A phenylalanine sits among the lysines and arginines on one helical face of Cas2, a bacterial CRISPR-associated endoribonuclease. That face is the site for a 92-residue minibinder, which meets it with four strands and a loop. A structure prediction model supplies every structure and binding effect described here, and none comes from a laboratory test.

The target: MLYVVVYDLPDNRRRTKLAKVLLAFGDRVQESVFECDLSDAAELARMVKQIERRICVDKGDAVRIYRLCATCVNEALVLGGTSLAQDPELIIV

The starting binder: MSLKEKLIKNLSEEIKKEGKLDDIEVEFEWKGKEFVAYLEKDGDNYYLTFFAPGVKGSSVDKEVPISEVGNKEENILKIFSELAEELEKKLQ

The predicted pose of the binder on its target:
Amino acid sequence: MLYVVVYDLPDNRRRTKLAKVLLAFGDRVQESVFECDLSDAAELARMVKQIERRICVDKGDAVRIYRLCATCVNEALVLGGTSLAQDPELIIV
Amino acid sequence: MSLKEKLIKNLSEEIKKEGKLDDIEVEFEWKGKEFVAYLEKDGDNYYLTFFAPGVKGSSVDKEVPISEVGNKEENILKIFSELAEELEKKLQ
């Protein structure tokens, strides 16, 4: 199941730590956007736990996580990012 | 040197350098891959995290009550050793 993680952390240190751990779950597709194709609910729970560890809501940190169904993923549009198009489903080089 | 030994060495050195068991971060390379570990203290618990950035599914973690690890560093490092074994198994 594909999850899109979008975050806004004003603090550099917290933002860098969050981005680093998200690389264990998915790909960084934009400055503050990750696409995480998670295998099961346990991996989702692990990712959410790590996000919660890295944010401070009281200081204005915010994260949104959108789950995309298979049909929605198949209909997603990717514009830019130097994709070779033909290739891998969601891989843009 | 094994992944476990490399992790424990880096953690022990950083803990001694910082003089605390909170807000510890180590990064190191093993077999051409980067690894990161965090040791964090919050409330009544320690939070241990170990992962390889860029390798999907490579995050392992453990939440441990402070009351259970009593004699801090040695017990925490034992749990990190178990996490390293778990991660290495996932990377196979």

Each variant is made from the working design, the best so far, and compared with it. Mutations always refer to the binder.

The first variant is E40P+Y47M+V55D+K56E. Binder Glu40 forms salt bridges with the target's Lys17, Arg53 and Arg54, and Tyr47 rests against that same Arg53. In the binder's loop, Val55 grazes target Leu23 and Ala24, while Lys56 lies on target Gly26 and pairs with target Asp27. What these mutations do, in the model, is sharply reduce binding. No reliable pose emerges. Plausibly, proline disrupts the strand and removes its salt bridges, while the new loop acids repel the target's aspartate.

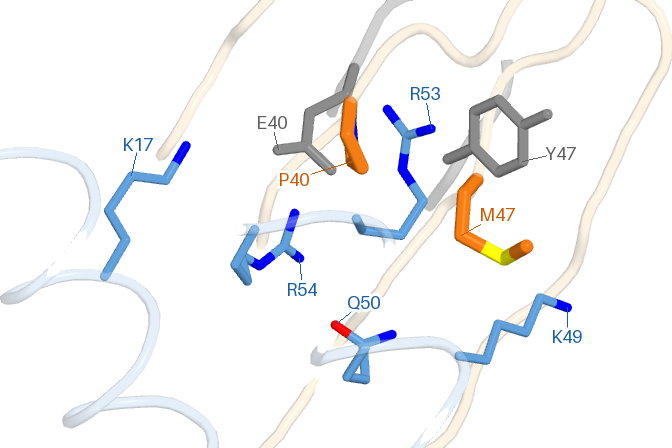
E40P and Y47M overlaid on the earlier pose near target Lys17, Arg53 and Arg54, with old side chains gray, new ones orange and target residues blue. In every panel, a dashed line is a polar contact in that particular model; the discussion ignores those that don't recur across predictions.

In T49S+G57L+D61F+K90I, binder Thr49 starts out hydrogen-bonded to target Gln50, and Gly57 to the backbone of target Ala24. Asp61 pairs with target Lys49, and Lys90 sits near the like-charged target Arg46. The prediction suggests far poorer binding. Ser49 switches to target Arg54, Leu57 keeps the backbone bond and reaches target Phe25 and Glu43, Phe61 lies across target Lys49, Gln50 and Arg53, and Ile90 has no steady partner. The added packing may not repay the lost polar pairings.

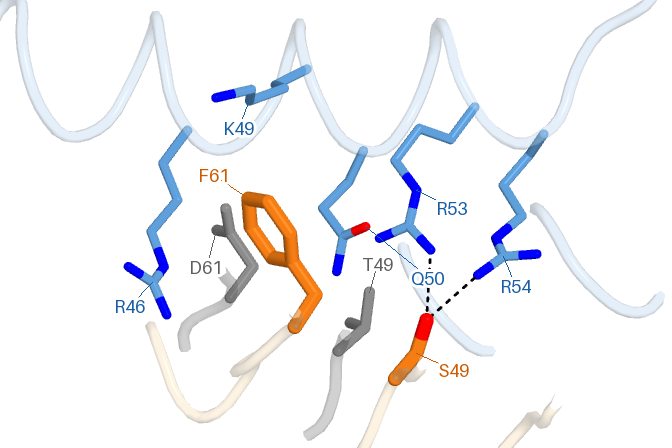
D61F and T49S beside target Arg46, Lys49, Gln50, Arg53 and Arg54.

P53V+V55Q+S58M+K90D changes binder Pro53, which leans on target Leu23, along with the lightly touching Val55 and Ser58, and Lys90 near target Arg46. This set is predicted to make the binder bind much worse. Val53 and Gln55 keep similar contacts, and Met58 and Asp90 hold none. Elsewhere, the binder loses packing on target Lys20 and Phe25 and its hydrogen bond to Gln50, so an altered loop may be unsettling the neighboring strands.

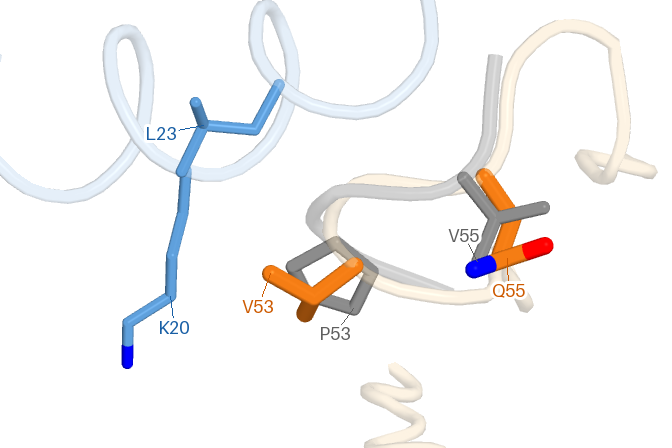
P53V and V55Q near target Lys20 and Leu23.

Next is E27N+Y38L+Y47V+A52G. Binder Glu27 pairs with target Lys20, Tyr38 lies against target Lys17 and Arg54, Tyr47 meets target Arg53, and Ala52 brushes target Ala24. The variant is expected to bind far less strongly than the working design. Asn27 and Leu38 hardly reach the target, Gly52 makes only light contact, and Val47 still meets the arginine. Binder Glu63 gains a salt bridge, but Asp23 and Asp42 lose theirs. Less charge and less aromatic surface are both likely costs.

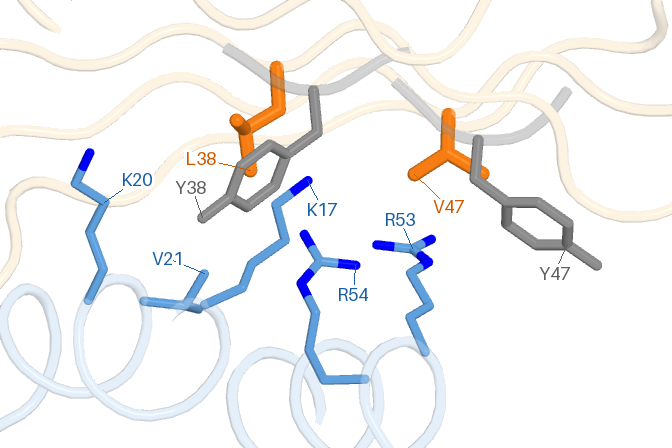
Y38L and Y47V with target Lys17, Lys20, Val21, Arg53 and Arg54.

Y38E+E40R+F51M+K90S replaces binder Tyr38 and Glu40, both facing target Lys17 and Arg54, and Lys90 near target Arg46. It also replaces Phe51, which covers target Lys20, Val21 and Ala24. On the model's evidence, this variant may well bind far less tightly. It has no dependable pose. An arginine pointed into positive charge is one suspect, and the loss of two aromatic rings is another.

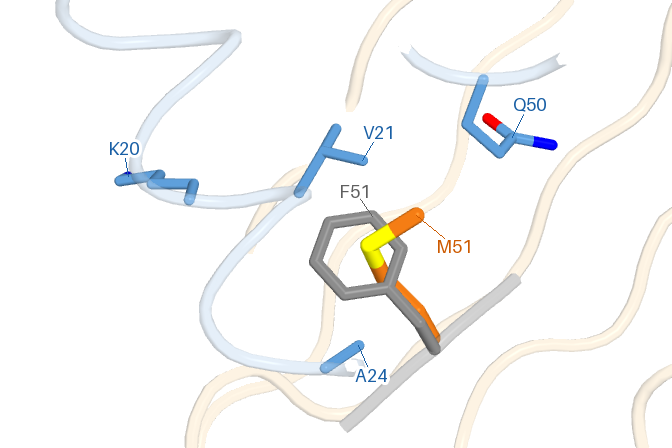
F51M beside target Lys20, Val21, Ala24 and Gln50.

E27D shortens a binder acid that pairs with target Lys20. In the computational screen, it is predicted to leave binding about unchanged. The aspartate keeps the salt bridge, probably because the flexible lysine can reach either acid.

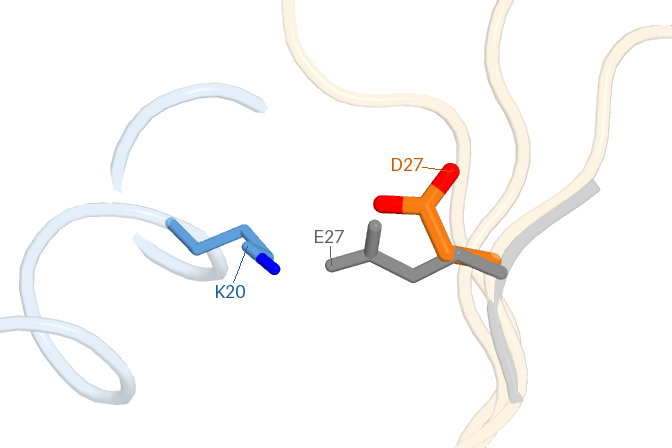
E27D next to target Lys20.

Y38A+Y47S+D61V+E63I removes the binder tyrosines lying on target Lys17, Arg53 and Arg54, the Asp61 that pairs with target Lys49, and Glu63, which has no steady partner. The predicted effect is to reduce binding. The binder shifts: Ala38 only skims the surface, Ser47 and Val61 meet target Arg46, and Ile63 meets target Ala42. Acids on the binder's first strand let go of target Arg13 and Lys20, and two turn to Arg53. The large rings may have helped hold the sheet in position.

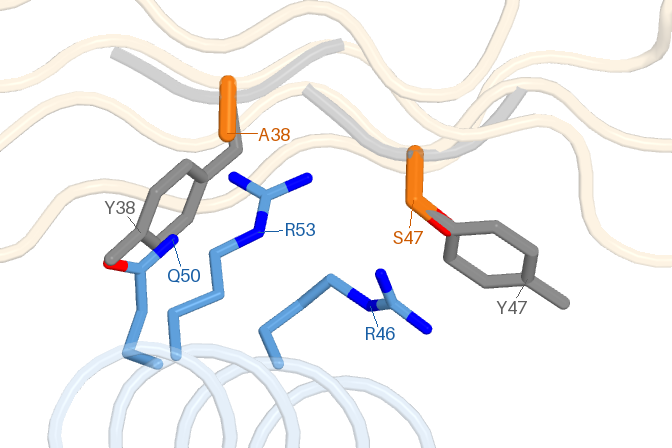
Y38A and Y47S in superimposed designs, with target Arg46, Gln50 and Arg53.

P53H+K56P+D61Y+E63L alters binder Pro53 on target Leu23, Lys56 and Asp61 in their salt bridges to target Asp27 and Lys49, and the unpaired Glu63. Modelling points to much poorer binding. The complex cannot be placed with confidence. Both of those charge pairs become impossible, and moving a proline could reshape the loop.

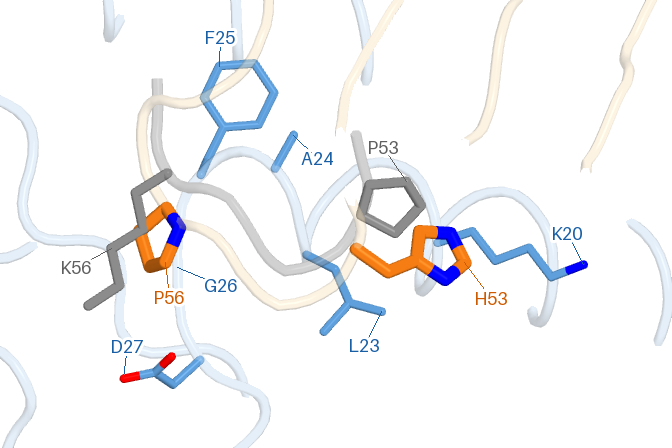
K56P and P53H near target Lys20 and the stretch from Leu23 to Asp27.

S59A removes the hydroxyl from a binder serine that rests on target Phe25. The mutation is predicted to make the binder bind better. Ala59 still sits against the ring, and nearby binder Asp61 gains a hydrogen bond to target Gln50. A methyl group probably suits this nonpolar spot better than a hydroxyl, which is costly to strip of water. S59A joins the working design.

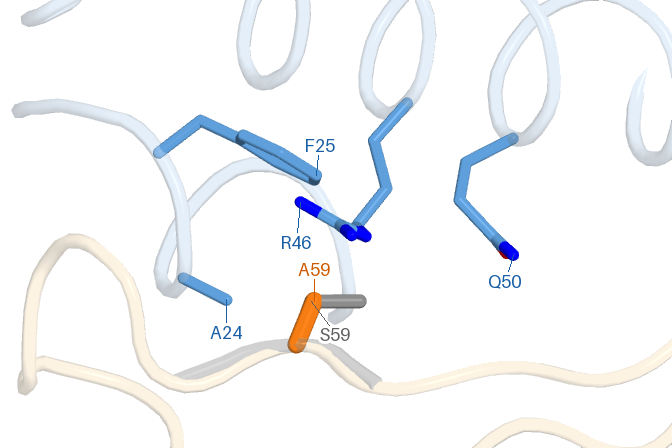
S59A with target Ala24, Phe25, Arg46 and Gln50.

E25I+E40Y+A59N+D61L changes that alanine on target Phe25 and three binder acids. Glu25 pairs with target Lys20, Glu40 with target Lys17 and Arg54, and Asp61 with target Arg46 and Lys49, besides bonding to Gln50. Computed binding is far weaker than the working design's. In a different pose, Ile25 meets target Lys17 and Tyr40 meets target Gln50, while Asn59 and Leu61 scarcely make contact. Stripping so much negative charge likely suits this basic face poorly.

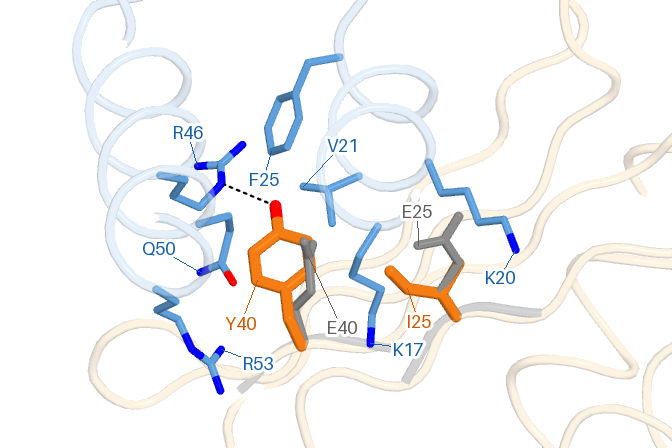
E40Y and E25I in superimposed designs, with target residues including Lys17, Lys20 and Gln50.

In N10H+E27D+Y38W+E88D, binder Asn10 and Glu88 are helix residues with no lasting target contact. Glu27 pairs with target Lys20, and Tyr38 lies on target Lys17 and Arg54 while hydrogen-bonding to the lysine's backbone. This variant may well bind more tightly, the model says. Trp38 gives up that hydrogen bond but extends its packing to target Val21. Asp27 keeps its salt bridge, and His10 and Asp88 stay uninvolved. Binder Glu25 moves from target Lys20 to Arg13 and Lys17, while binder Asp23 releases that Lys17.

The broader ring is an attractive explanation, since E27D alone changed little, but nothing isolates it. All four mutations are carried forward.

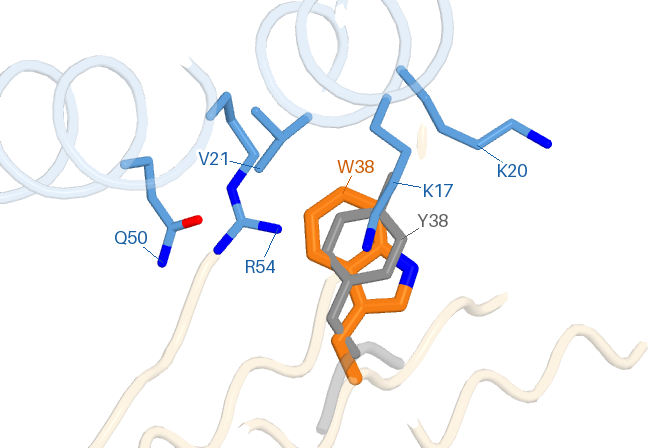
Y38W among target Lys17, Lys20, Val21, Gln50 and Arg54.

D23K reverses the charge of a binder residue that now only grazes target Arg13. The screen predicts essentially unchanged binding. The lysine sits near the like-charged arginine, binder Pro53 gains packing on target Lys20, and Glu25 loses its packing on target Lys17. This edge may be exposed enough for water to soften the repulsion. The working design keeps Asp23.

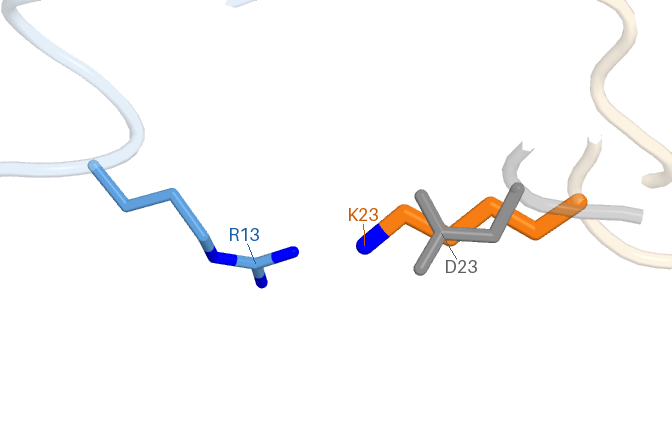
D23K beside target Arg13.

E25T+E40D+A52G+K56Q changes binder Glu25, paired with target Arg13 and Lys17, and Glu40, paired with target Lys17, Arg53 and Arg54. It also changes Ala52, which brushes target Ala24, and Lys56, the partner of target Asp27. What this does, by prediction, is greatly reduce binding. The binder docks differently, with Thr25 just touching target Lys17 and the other three holding no steady contact. Lost salt bridges are a likely cause, though the shorter acid at 40 cannot be judged separately.

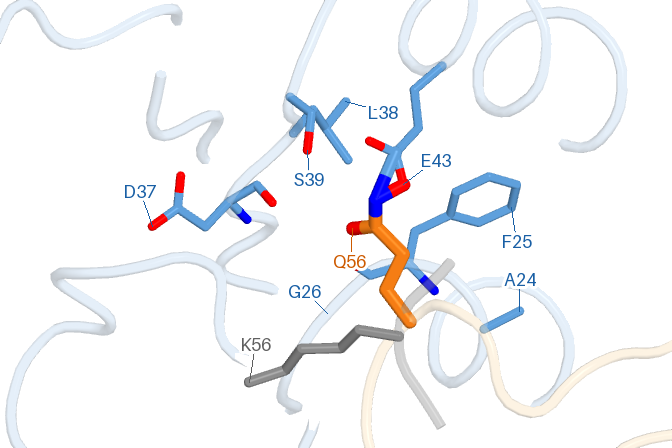
K56Q with target residues including Ala24, Phe25, Gly26 and Glu43.

D27S+Y47D+F51W+E63Q replaces binder Asp27 at target Lys20, Tyr47 on target Arg53, Phe51 over target Lys20, Val21 and Ala24, and the unpaired Glu63. The calculation suggests far poorer binding. The pose changes, bringing Ser27 to target Arg53 and Trp51 to target Cys56, with no steady partner for Asp47 or Gln63. Tryptophan may fit poorly where phenylalanine sat, but the other mutations could also be responsible.

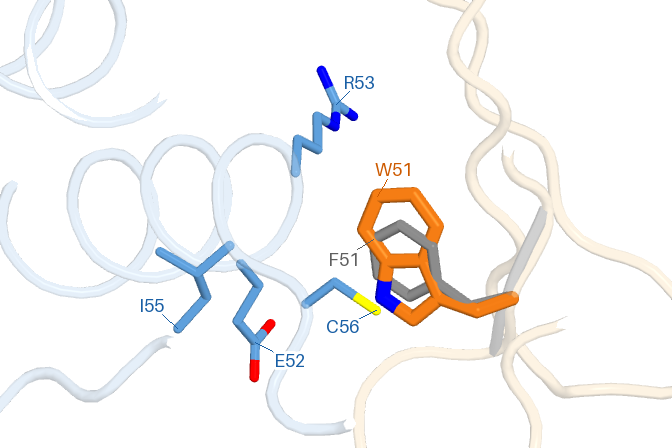
F51W in superimposed designs, with target Glu52, Arg53, Ile55 and Cys56.

In E25D+D42Y+V60A+E63R, binder Glu25 begins paired with target Arg13 and Lys17, and Asp42 with target Arg53. Val60 brushes target Arg46, and Glu63 is free. Together, the mutations are predicted to make the binder bind much worse. Asp25 keeps both salt bridges but loses its packing, Tyr42 barely reaches the arginine, and Ala60 and Arg63 have no steady contact. Binder Thr49 also loses its bond to target Gln50. A less negative sheet probably complements this face less well.

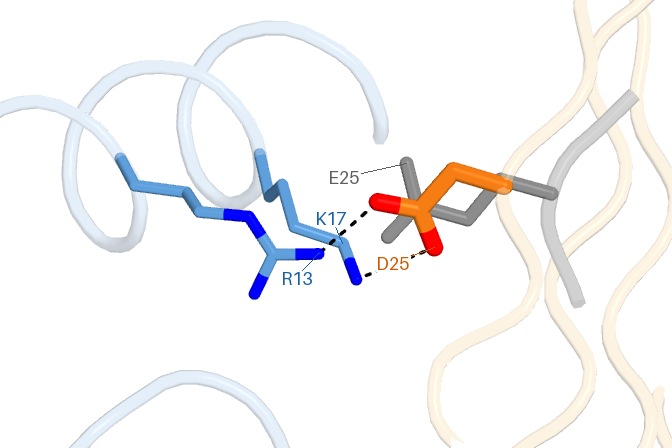
E25D near target Arg13 and Lys17.

G54T adds a side chain to the binder glycine whose backbone hydrogen-bonds to that of target Leu23. The variant is expected to bind less strongly than the working design. Thr54 loses the bond, while binder Asp61 gains packing on target Lys49 and Glu25 loses packing on target Lys17. Glycine likely permits a backbone shape that branched threonine resists.

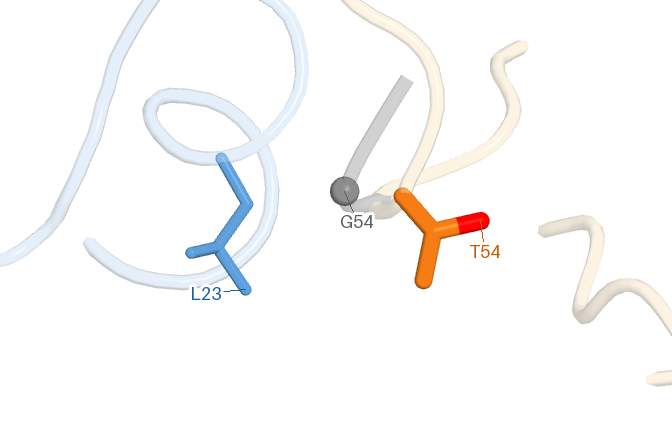
G54T next to target Leu23.

E34W+F51P+V55E+E63M changes binder Glu34, which pairs with target Lys20, and Phe51, over target Lys20, Val21 and Ala24. It also changes Val55, grazing target Leu23 and Ala24, and the unpaired Glu63. Going by the prediction, it may well bind far less tightly. No trustworthy pose is found. Proline removes a central ring and could distort the strand leading into the loop, and the target lysine loses an acidic partner.

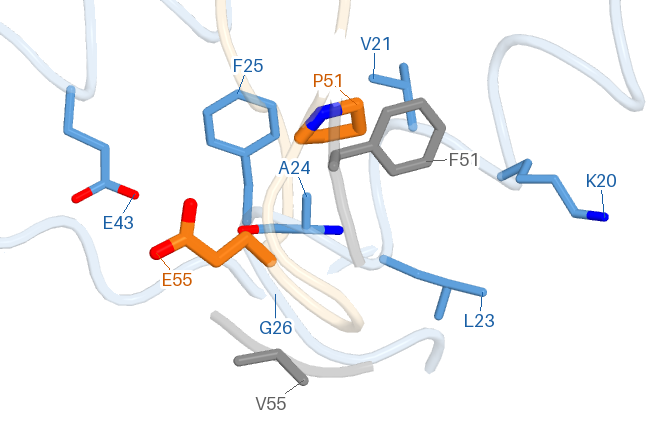
F51P and V55E overlaid on the earlier pose, near target residues including Lys20, Val21, Leu23 and Ala24.

The best design overall carries N10H+E27D+Y38W+S59A+E88D. It has a confidently modelled interface and is predicted to bind far better than the start.

Its sequence: MSLKEKLIKHLSEEIKKEGKLDDIEVDFEWKGKEFVAWLEKDGDNYYLTFFAPGVKGSAVDKEVPISEVGNKEENILKIFSELAEELDKKLQ

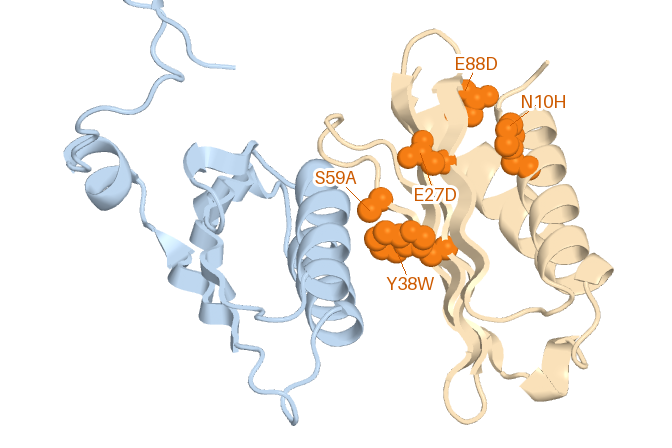
The final complex, with the target pale blue, the binder pale orange and side chains that differ from the start as orange spheres.

For this target, the predictions favor an acidic sheet with aromatic rings set into it. Binder Glu25, Asp27, Glu34, Glu40 and Asp42 answer the target's Arg13, Lys17, Lys20, Arg53 and Arg54, and either acid serves at binder position 27. Binder Trp38, Tyr47 and Phe51 cover the long stems of basic side chains and the nonpolar patch at target Val21 and Ala24. Small, nonpolar Ala59 suits target Phe25, while binder Thr49 and Asp61 hydrogen-bond to target Gln50.

In the loop, the predictions favor keeping Gly54 for its backbone bond to target Leu23. The best design also retains Gly57, bonded to target Ala24, and Lys56, opposite the target's Asp27.

The changes to avoid appear to be removing the central acids or reversing their charge, shrinking the rings, putting proline in the strands and branching the loop at position 54, although a charge reversal is tolerated at peripheral binder position 23. The evidence is clearest at binder positions 23, 27, 54 and 59, each changed alone. The rest is inferred from contacts and from mutations made in groups.